Mutational analysis of a minibinder against a bacterial GCN5-related N-acetyltransferase

The surface covered by the binder on this bacterial GCN5-related N-acetyltransferase spanned helices, strands and loops, and mixed aromatic side chains with acidic and basic ones. The binder was a 71-residue minibinder with two helices and a short C-terminal loop. All structures and changes in binding were predicted computationally, and none was measured.

Target sequence: MLVRTYQQEDIPQIAKLYYNTVHVINSQDYTPEQIQAWAPEIYPKSYWQKRFKKYQVYVVEIEGVLAGFAELESNGHIDCFYVHHQWQRKGVGKQLMKHLETEAKTLNIPYLFAEVSITAKPFFQRMGFVITEERQKDYRQVYFQQFLMKKSLTEFKDKECEN

Starting binder sequence: QSEEARRFRREQRELNPLASRYFPQLRPLERQLRRAEREQGAGSPRAQALRAQIRALKEPYYVRLANYTPP

Backbone model:
């Protein structure tokens, strides 16, 4: 299992991974109308190229196959965070999140935050994120329940132990 | 908040293929593609050209969509 910065040649697999994860995994928690609004088709390369100008993008590679990807913004925002449906519960998400946290700490980012789906909420809670707000998101004229979640990367607890 | 939220909602409506002004152009191309696939094969030069045209028609909407956080 290798976590690395994305390369342009990864985009075809990222596009398929996004589409397939929504249709295989998220479909267990969302209606067909919501899934169609979320990922009606495999998005073109130009969609991903435009997004990746804004983000640091990391992939998980297992034997030449992409098992996950995530987008990190310099302000601590995690946008896309997707794990391939065949590698669910194999530690891919945890390794990808550990990499994001390490990168964010290197950049002196004080916390991570994300708009988290119903499907991903239990995973983000296990990674130490807390819900700060629940809201409805309008995406392509369809509403989605969203959890705004944050994780502090600063450690103050040991301060009291030293005194 | 209100102006940014109204702009976001307006653009999301334009990105909906069923409500897009590109519907008049898209359906004829999709019909021509299905016909070309049936008559000349999915790998035929005409089918490939029609897919490229459909892709080009849709691409500006996906580039705008890339500005927004997915669900």
């Amino acid at each position: 299992m290798l976590v690395r910065t994305y390369q342009q040649e990864d985009i075809p697999q990222i596009a398929k991974l996004y589409y397939n994860t929504v249709h295989v995994i998220n479909s267990q928690d969302y209606t067909p109308e919501q899934i169609q609004a979320w990922a009606p088709e495999i998005y073109p390369k130009s969609y991903w190229q435009k997004r990746f100008k804004k983000y640091q993008v990391y992939v998980v590679e297992i034997e030449g196959v992409l098992a996950g990807f995530a987008e990190l913004e310099s302000n601590g925002h995690i946008d896309c965070f997707y794990v391939h449906h065949q590698w669910q519960r194999k530690g891919v998400g945890k390794q990808l999140m550990k990499h994001l946290e390490t990168e964010a700490k290197t950049l002196n980012i004080p916390y991570l935050f994300a708009e988290v789906s119903i499907t991903a909420k239990p995973f983000f809670q296990r990674m130490g994120f807390v819900i700060t707000e629940e809201r409805q998101k309008d995406y392509r004229q369809v509403y989605f329940q969203q959890f705004l979640m944050k994780k502090s990367l600063t450690e103050f607890k040991d301060k009291e132990c030293e005194n | 908040q209100s102006e940014e939220a109204r702009r976001f909602r307006r653009e999301q409506r334009e990105l909906n293929p069923l409500a897009s002004r590109y519907f008049p152009q898209l359906r004829p191309l999709e019909r021509q593609l299905r016909r070309a696939e049936r008559e000349q094969g999915a790998g035929s030069p005409r089918a490939q050209a029609l897919r490229a045209q459909i892709r080009a028609l849709k691409e500006p909407y996906y580039v705008r969509l890339a500005n927004y956080t997915p669900p």

In the starting model, binder helix 1 lay against target D138, R140 and Q141. Helix 2 met the target stretch from E41 to R51, and the C-terminal loop reached target D79 and the aromatic residues Y18, W38, Y139 and F144. Each design was made by mutating the incumbent, the best binder up to that point, and was compared with it.

Design 1. For Q12D, L65I and P71Y together, the predicted change in binding was a large decrease. Binder Q12 in helix 1 had hydrogen-bonded to the backbone of target R140, L65 in helix 2 had rested against target Y43, Y47 and Y139, and the terminal P71 against target W38, Y139 and F144. Aspartate shortens the first side chain, while isoleucine and tyrosine reshape the others. The variant could not be placed reliably, no single mutation could be blamed, and the starting design remained the incumbent.

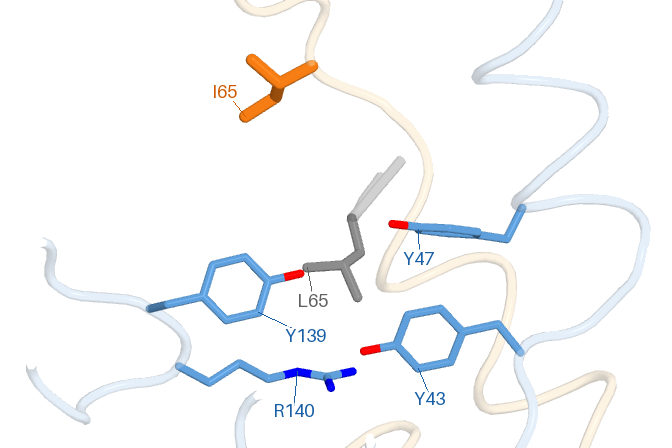
Binder L65I with target Y43, Y47, Y139 and R140; in close-ups the old side chain is gray, the new one orange and target residues blue. Each close-up shows one of several predicted models, with close polar atoms joined by dashes; only those that persist from model to model count as bonds in the text.

Design 2. For P70G, the model indicated severely impaired binding. Binder P70, in the C-terminal loop, had lain against target Y18, and with glycine no dependable complex emerged. Proline restrains the backbone and offers a nonpolar ring to aromatic neighbours, so glycine probably cost both rigidity and packing. The mutation was dropped.

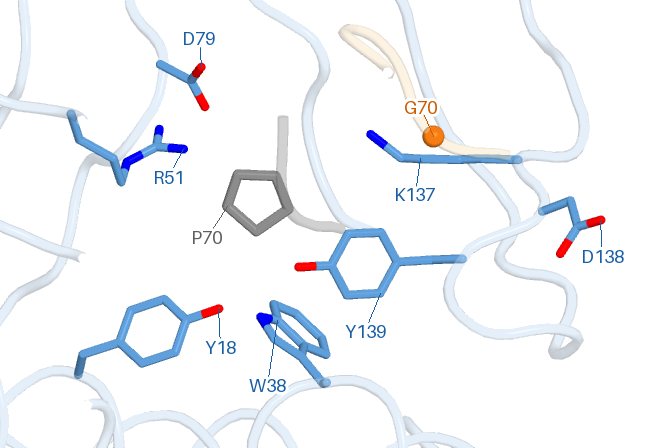
Binder P70G with target residues including Y18, W38 and Y139.

Design 3. Relative to the incumbent, L15M, E59G and V63L made a much poorer predicted binder. In helix 2, binder E59 had hydrogen-bonded to target S46, whereas V63 only grazed target S46 and K50; binder L15 in helix 1 only brushed target R140. Glycine removes the bonding side chain and tends to destabilize helices, making E59G a plausible but unisolated cause. The variant had no well-defined position on the target and was discarded.

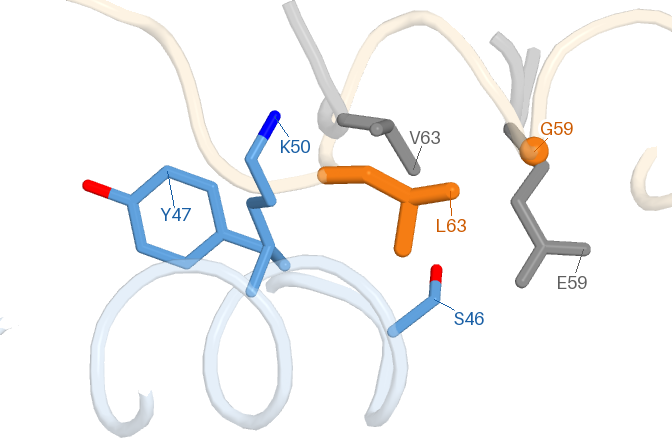
Binder V63L and E59G with target S46, Y47 and K50.

Design 4. With L65V present, the binder's hold was predicted to loosen greatly. Binder L65 had reached from helix 2 to target Y43, Y47 and Y139, but the valine variant's placement was uncertain. Valine is shorter, branches next to the backbone and suits helices less well, so hydrophobicity alone appeared insufficient among these tyrosines. The similarly branched isoleucine of design 1 fitted that reading. Leucine was retained.

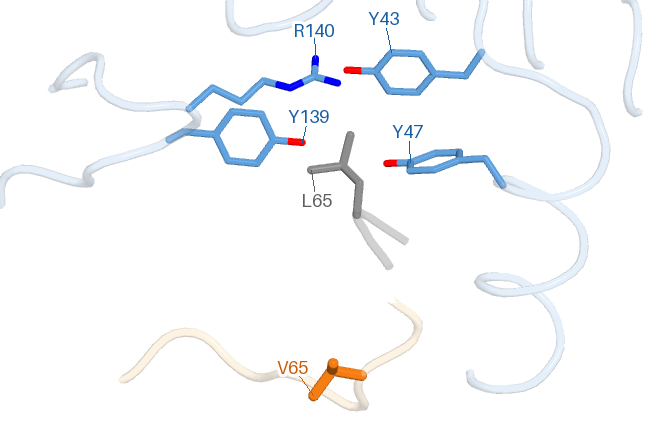
Binder L65V with target Y43, Y47, Y139 and R140.

Design 5. R9K, R13L and V63L were evaluated together and badly hurt predicted binding. In helix 1, binder R9 had formed a salt bridge with target D138, and binder R13 had leaned on target Q141. Lysine keeps the charge without arginine's broad guanidinium group, and leucine gives up both charge and reach. No trustworthy complex was obtained, and the part played by V63L in helix 2 was again unresolved. None was kept.

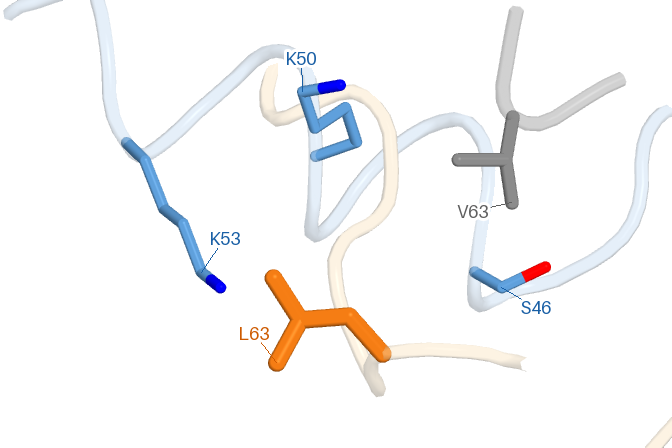
Binder V63L with target S46, K50 and K53.

Design 6. For A5T, the computed change in binding was an increase. Binder A5, early in helix 1, had made no steady contact, whereas threonine supplied a hydroxyl group and hydrogen-bonded to target E133. The adjacent binder E4 gained a hydrogen bond to target Y111 and packing against target F113 and L148, although binder R13 left target Q141. The new bond may have seated this end of the helix on the target's strands. This design became the incumbent.

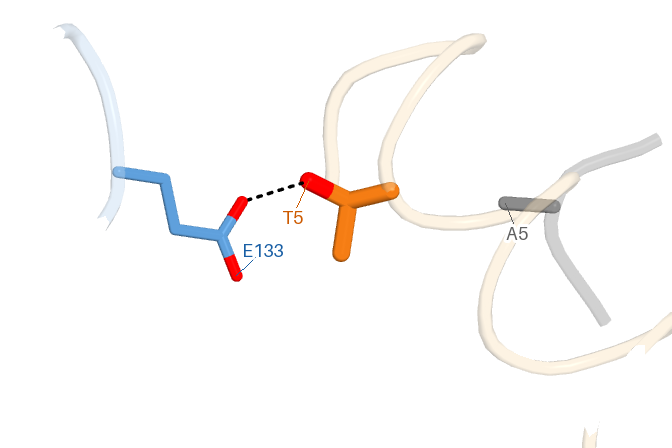
Binder A5T with target E133.

Design 7. For F8E, the model indicated impaired binding. Binder F8 in helix 1 had lain against target R135 and K137, whose long side chains can accommodate an aromatic ring. Glutamate found no lasting contact despite its complementary charge. The binder shifted, its Q12 and L65 gaining contacts with target R140 while its E4 lost target Y111, F113 and L148. The incumbent was unchanged.

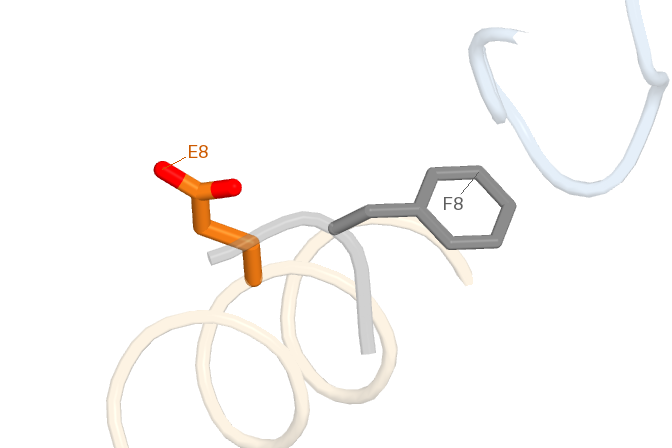
Binder F8E, with no target residue near enough to be drawn.

Design 8. Compared with the incumbent, P71Q gave a far poorer predicted binder. The binder's terminal proline had sat among target W38, Y139 and F144. A flexible, polar glutamine presumably suited these aromatic faces less well than a compact nonpolar ring, although the modelled complex was too uncertain to show this. Proline was retained.

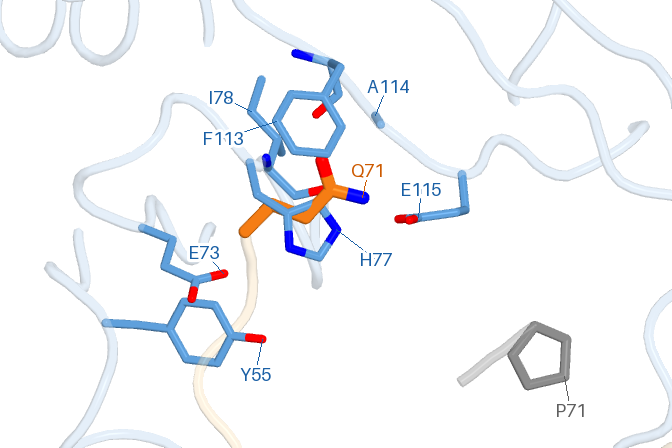
Binder P71Q with target residues including Y55, E73, H77 and F113.

Design 9. When F8L was present, the modelled hold on the target loosened. Leucine did not keep the packing of binder F8 against target R135 and K137. As in design 7, the binder moved and its E4 lost target Y111, F113 and L148. Since neither an acidic nor an aliphatic replacement served, the flat aromatic ring seemed to be what mattered, and it was kept.

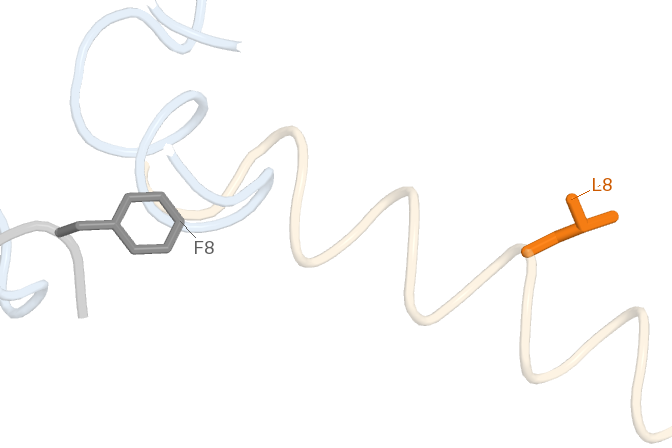
Binder F8L, with no target residue within drawing distance.

Design 10. E4D, R7Q and F23Q were assessed together and greatly reduced predicted binding. All lay in helix 1. Binder E4 had hydrogen-bonded to target Y111 and paired with target K150, while binder R7 had formed a salt bridge with target E73 and a hydrogen bond to target H77, despite the like charge of target K54 nearby. Binder F23 had no steady contact. Shortening one charged side chain and neutralizing the other may have broken this network, but no reliable arrangement was found. The set was discarded.

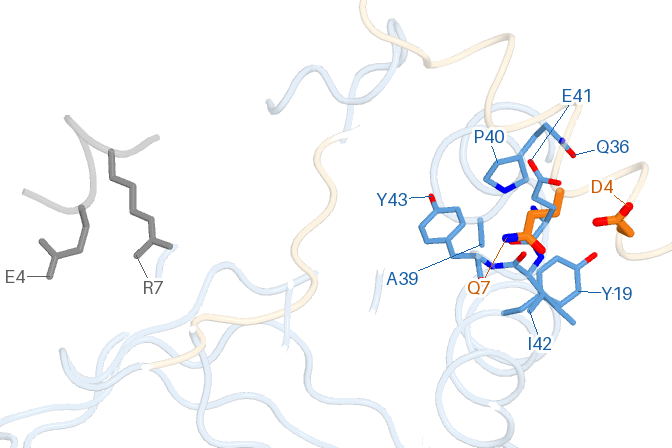
Binder R7Q and E4D with target residues including Y19, Q36, E41 and Y43.

Design 11. With L15M, N16R and S20A in place, predicted binding rose. In helix 1, methionine lay against target Y139 as leucine had, arginine only skimmed target D138 as asparagine had, and binder position 20 still lacked a steady contact. Elsewhere, binder P70 gained packing against target Y139 and lost a backbone hydrogen bond to target K137. These contacts did not clearly explain the gain, and no one mutation could be credited. All three joined A5T in the new incumbent.

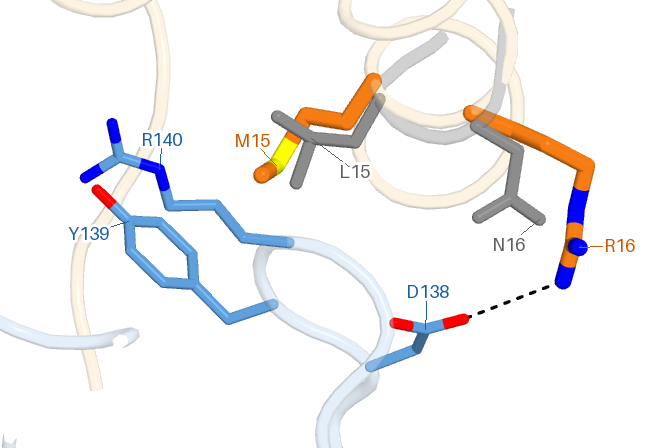
Binder L15M and N16R with target D138, Y139 and R140.

Design 12. For E4R, T5Y and K58T, the predicted change in binding was a steep decrease. Arginine reversed the charge of binder E4, which had paired with target K150. Tyrosine put a bulky ring where binder T5 had bonded to target E133, and threonine removed the charge linking binder K58 in helix 2 to target E41. Any of these could have contributed. The variant's position on the target was unresolved, and the incumbent stood.

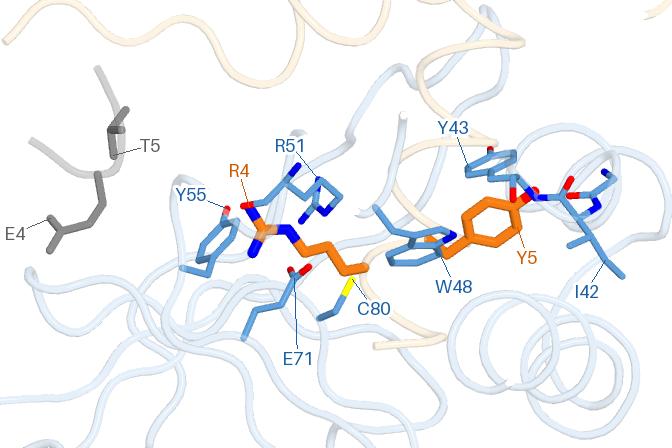
Binder E4R and T5Y with target residues including E41, Y43, W48 and R51.

Design 13. For K58N, A66W and T69N, the model indicated strongly impaired binding. Binder A66 in helix 2 had nestled against target Y47, K50 and R51, where tryptophan was probably too large. Binder T69 in the loop had hydrogen-bonded to target D79 and touched target E115, and asparagine at binder position 58 could not form the salt bridge to target E41. The effects could not be separated, no credible complex resulted, and none of the three was kept.

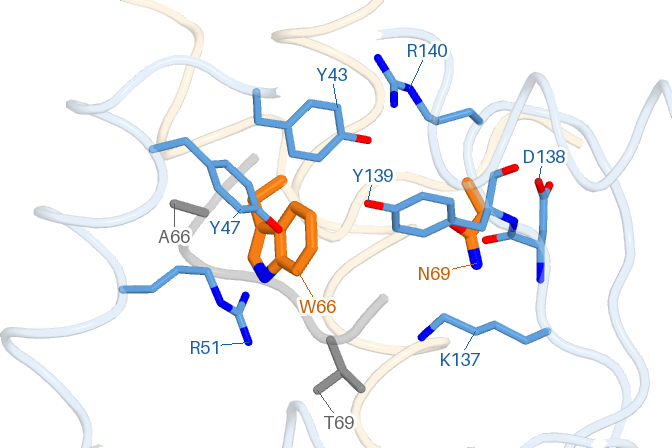
Binder A66W and T69N with target residues including Y47, R51 and K137.

Design 14. Against the incumbent, Y62R made a much weaker predicted binder. Binder Y62 in helix 2 had hydrogen-bonded to target E41 and packed against target E41, Y43, P44 and Y47. Arginine could in principle pair with that glutamate, yet the variant could not be positioned with confidence. The patch apparently favored a ring with a polar tip over a flexible cation. Tyrosine was retained.

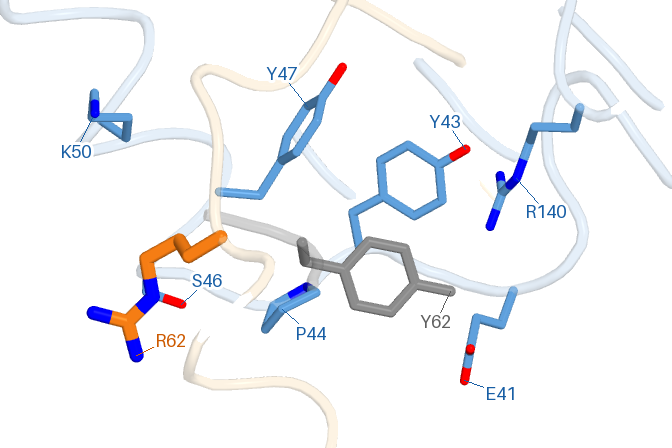
Binder Y62R with target residues including E41, Y43, P44 and Y47.

Design 15. With A19N present, the binder's hold was predicted to tighten. Binder A19 in helix 1 had no steady partner, whereas asparagine lay against target Q141. Binder F23 also came to rest on target R140 and Q141, and binder R27 hydrogen-bonded to the latter, while binder L65 lost target Y43. The small amide probably suited this polar target loop and helped more of the helix engage it. This design became the incumbent.

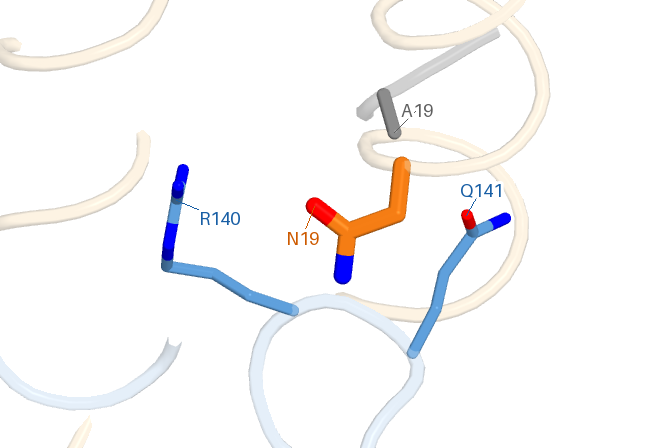
Binder A19N with target R140 and Q141.

Design 16. P70Y was evaluated and hurt predicted binding. Binder P70 had touched target Y18 and Y139; tyrosine instead met target W38, D79, C80 and Y82, with backbone hydrogen bonds to target D79 and K137. Meanwhile binder E4 lost its contacts with target Y111 and its packing against target K150, gaining a salt bridge to target R135 but approaching the like-charged target E115 and E133. That disturbance, or the loss of proline's rigidity, may have outweighed the new contacts. The mutation was dropped.

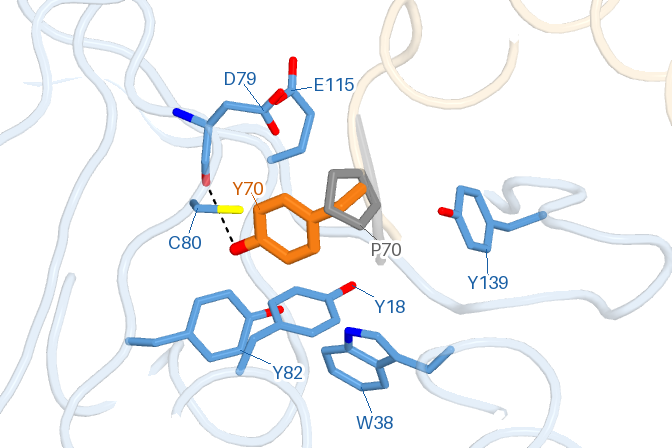
Binder P70Y with target residues including Y18, W38, D79, C80 and Y82.

Design 17. With F8L, A66E and Y68F in place, predicted binding fell sharply. F8L, which removed the ring lying on target R135 and K137, had already been unfavorable alone. Glutamate at binder position 66 may have crowded target Y47, K50 and R51 despite their net positive charge. Binder Y68 in the loop had held target R51 by a backbone hydrogen bond, which phenylalanine could in principle preserve. The bound arrangement was uncertain, and the incumbent stood.

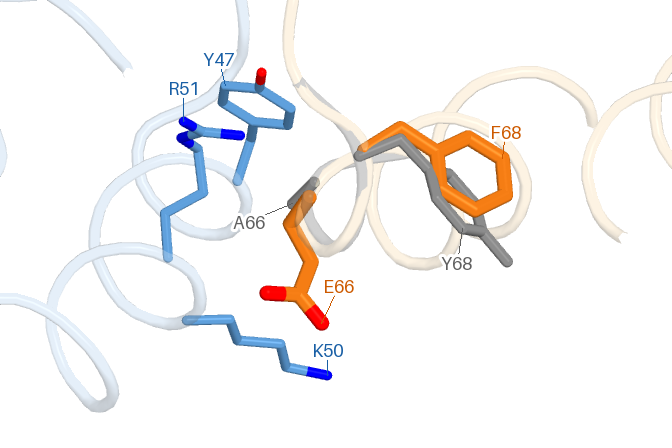
Binder A66E and Y68F with target Y47, K50 and R51.

Design 18. For S2R, N19L and F23W, the computed change in binding was a decrease. Leucine only grazed target Q141, against which binder N19 had packed, and tryptophan lost the contacts of binder F23 with target R140 and Q141. Near the N terminus, arginine lost the marginal contact of binder S2 with target K150. Binder L65 regained target Y43 and binder P70 its backbone bond to target K137, but binder E4 lost target Y111 and its packing against target K150. Poorer seating of helix 1 was a plausible cause, and the set was not kept.

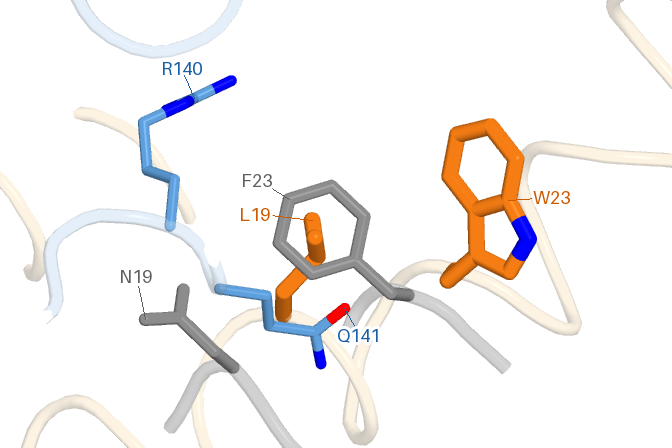
Binder N19L and F23W with target R140 and Q141.

The best overall was design 15, which carried A5T, L15M, N16R, A19N and S20A and was predicted to bind far better than the start, with a confidently modelled interface.

Final binder sequence: QSEETRRFRREQREMRPLNARYFPQLRPLERQLRRAEREQGAGSPRAQALRAQIRALKEPYYVRLANYTPP

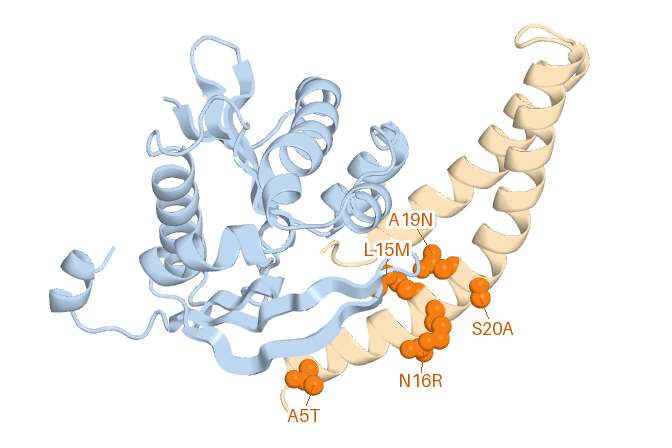
The whole final complex, with the target pale blue, the binder pale orange and side chains that differ from the start as orange spheres.

On binder helix 1, the predictions favored a small hydroxyl side chain at position 5 for target E133, an aromatic ring at position 8 for target R135 and K137, and a small amide at position 19 for target Q141, accompanied by binder F23 and R27. Binder E4 and R7 supplied complementary charges for target K150 and E73, as binder K58 in helix 2 did for target E41, although these three were mutated only in combinations.

On binder helix 2 and the terminal loop, the predictions favored close packing against the target's aromatic residues: tyrosine at position 62, leucine at 65, probably a small residue at 66, and prolines at 70 and 71, with binder T69 bonding to target D79. They disfavored trading the rings at binder positions 8 and 62 for charges, even complementary ones, placing a β-branched residue at 65, and replacing either terminal proline. Mutations that pulled binder E4 away from target Y111 were also consistently associated with weaker predicted binding, even when they added contacts elsewhere.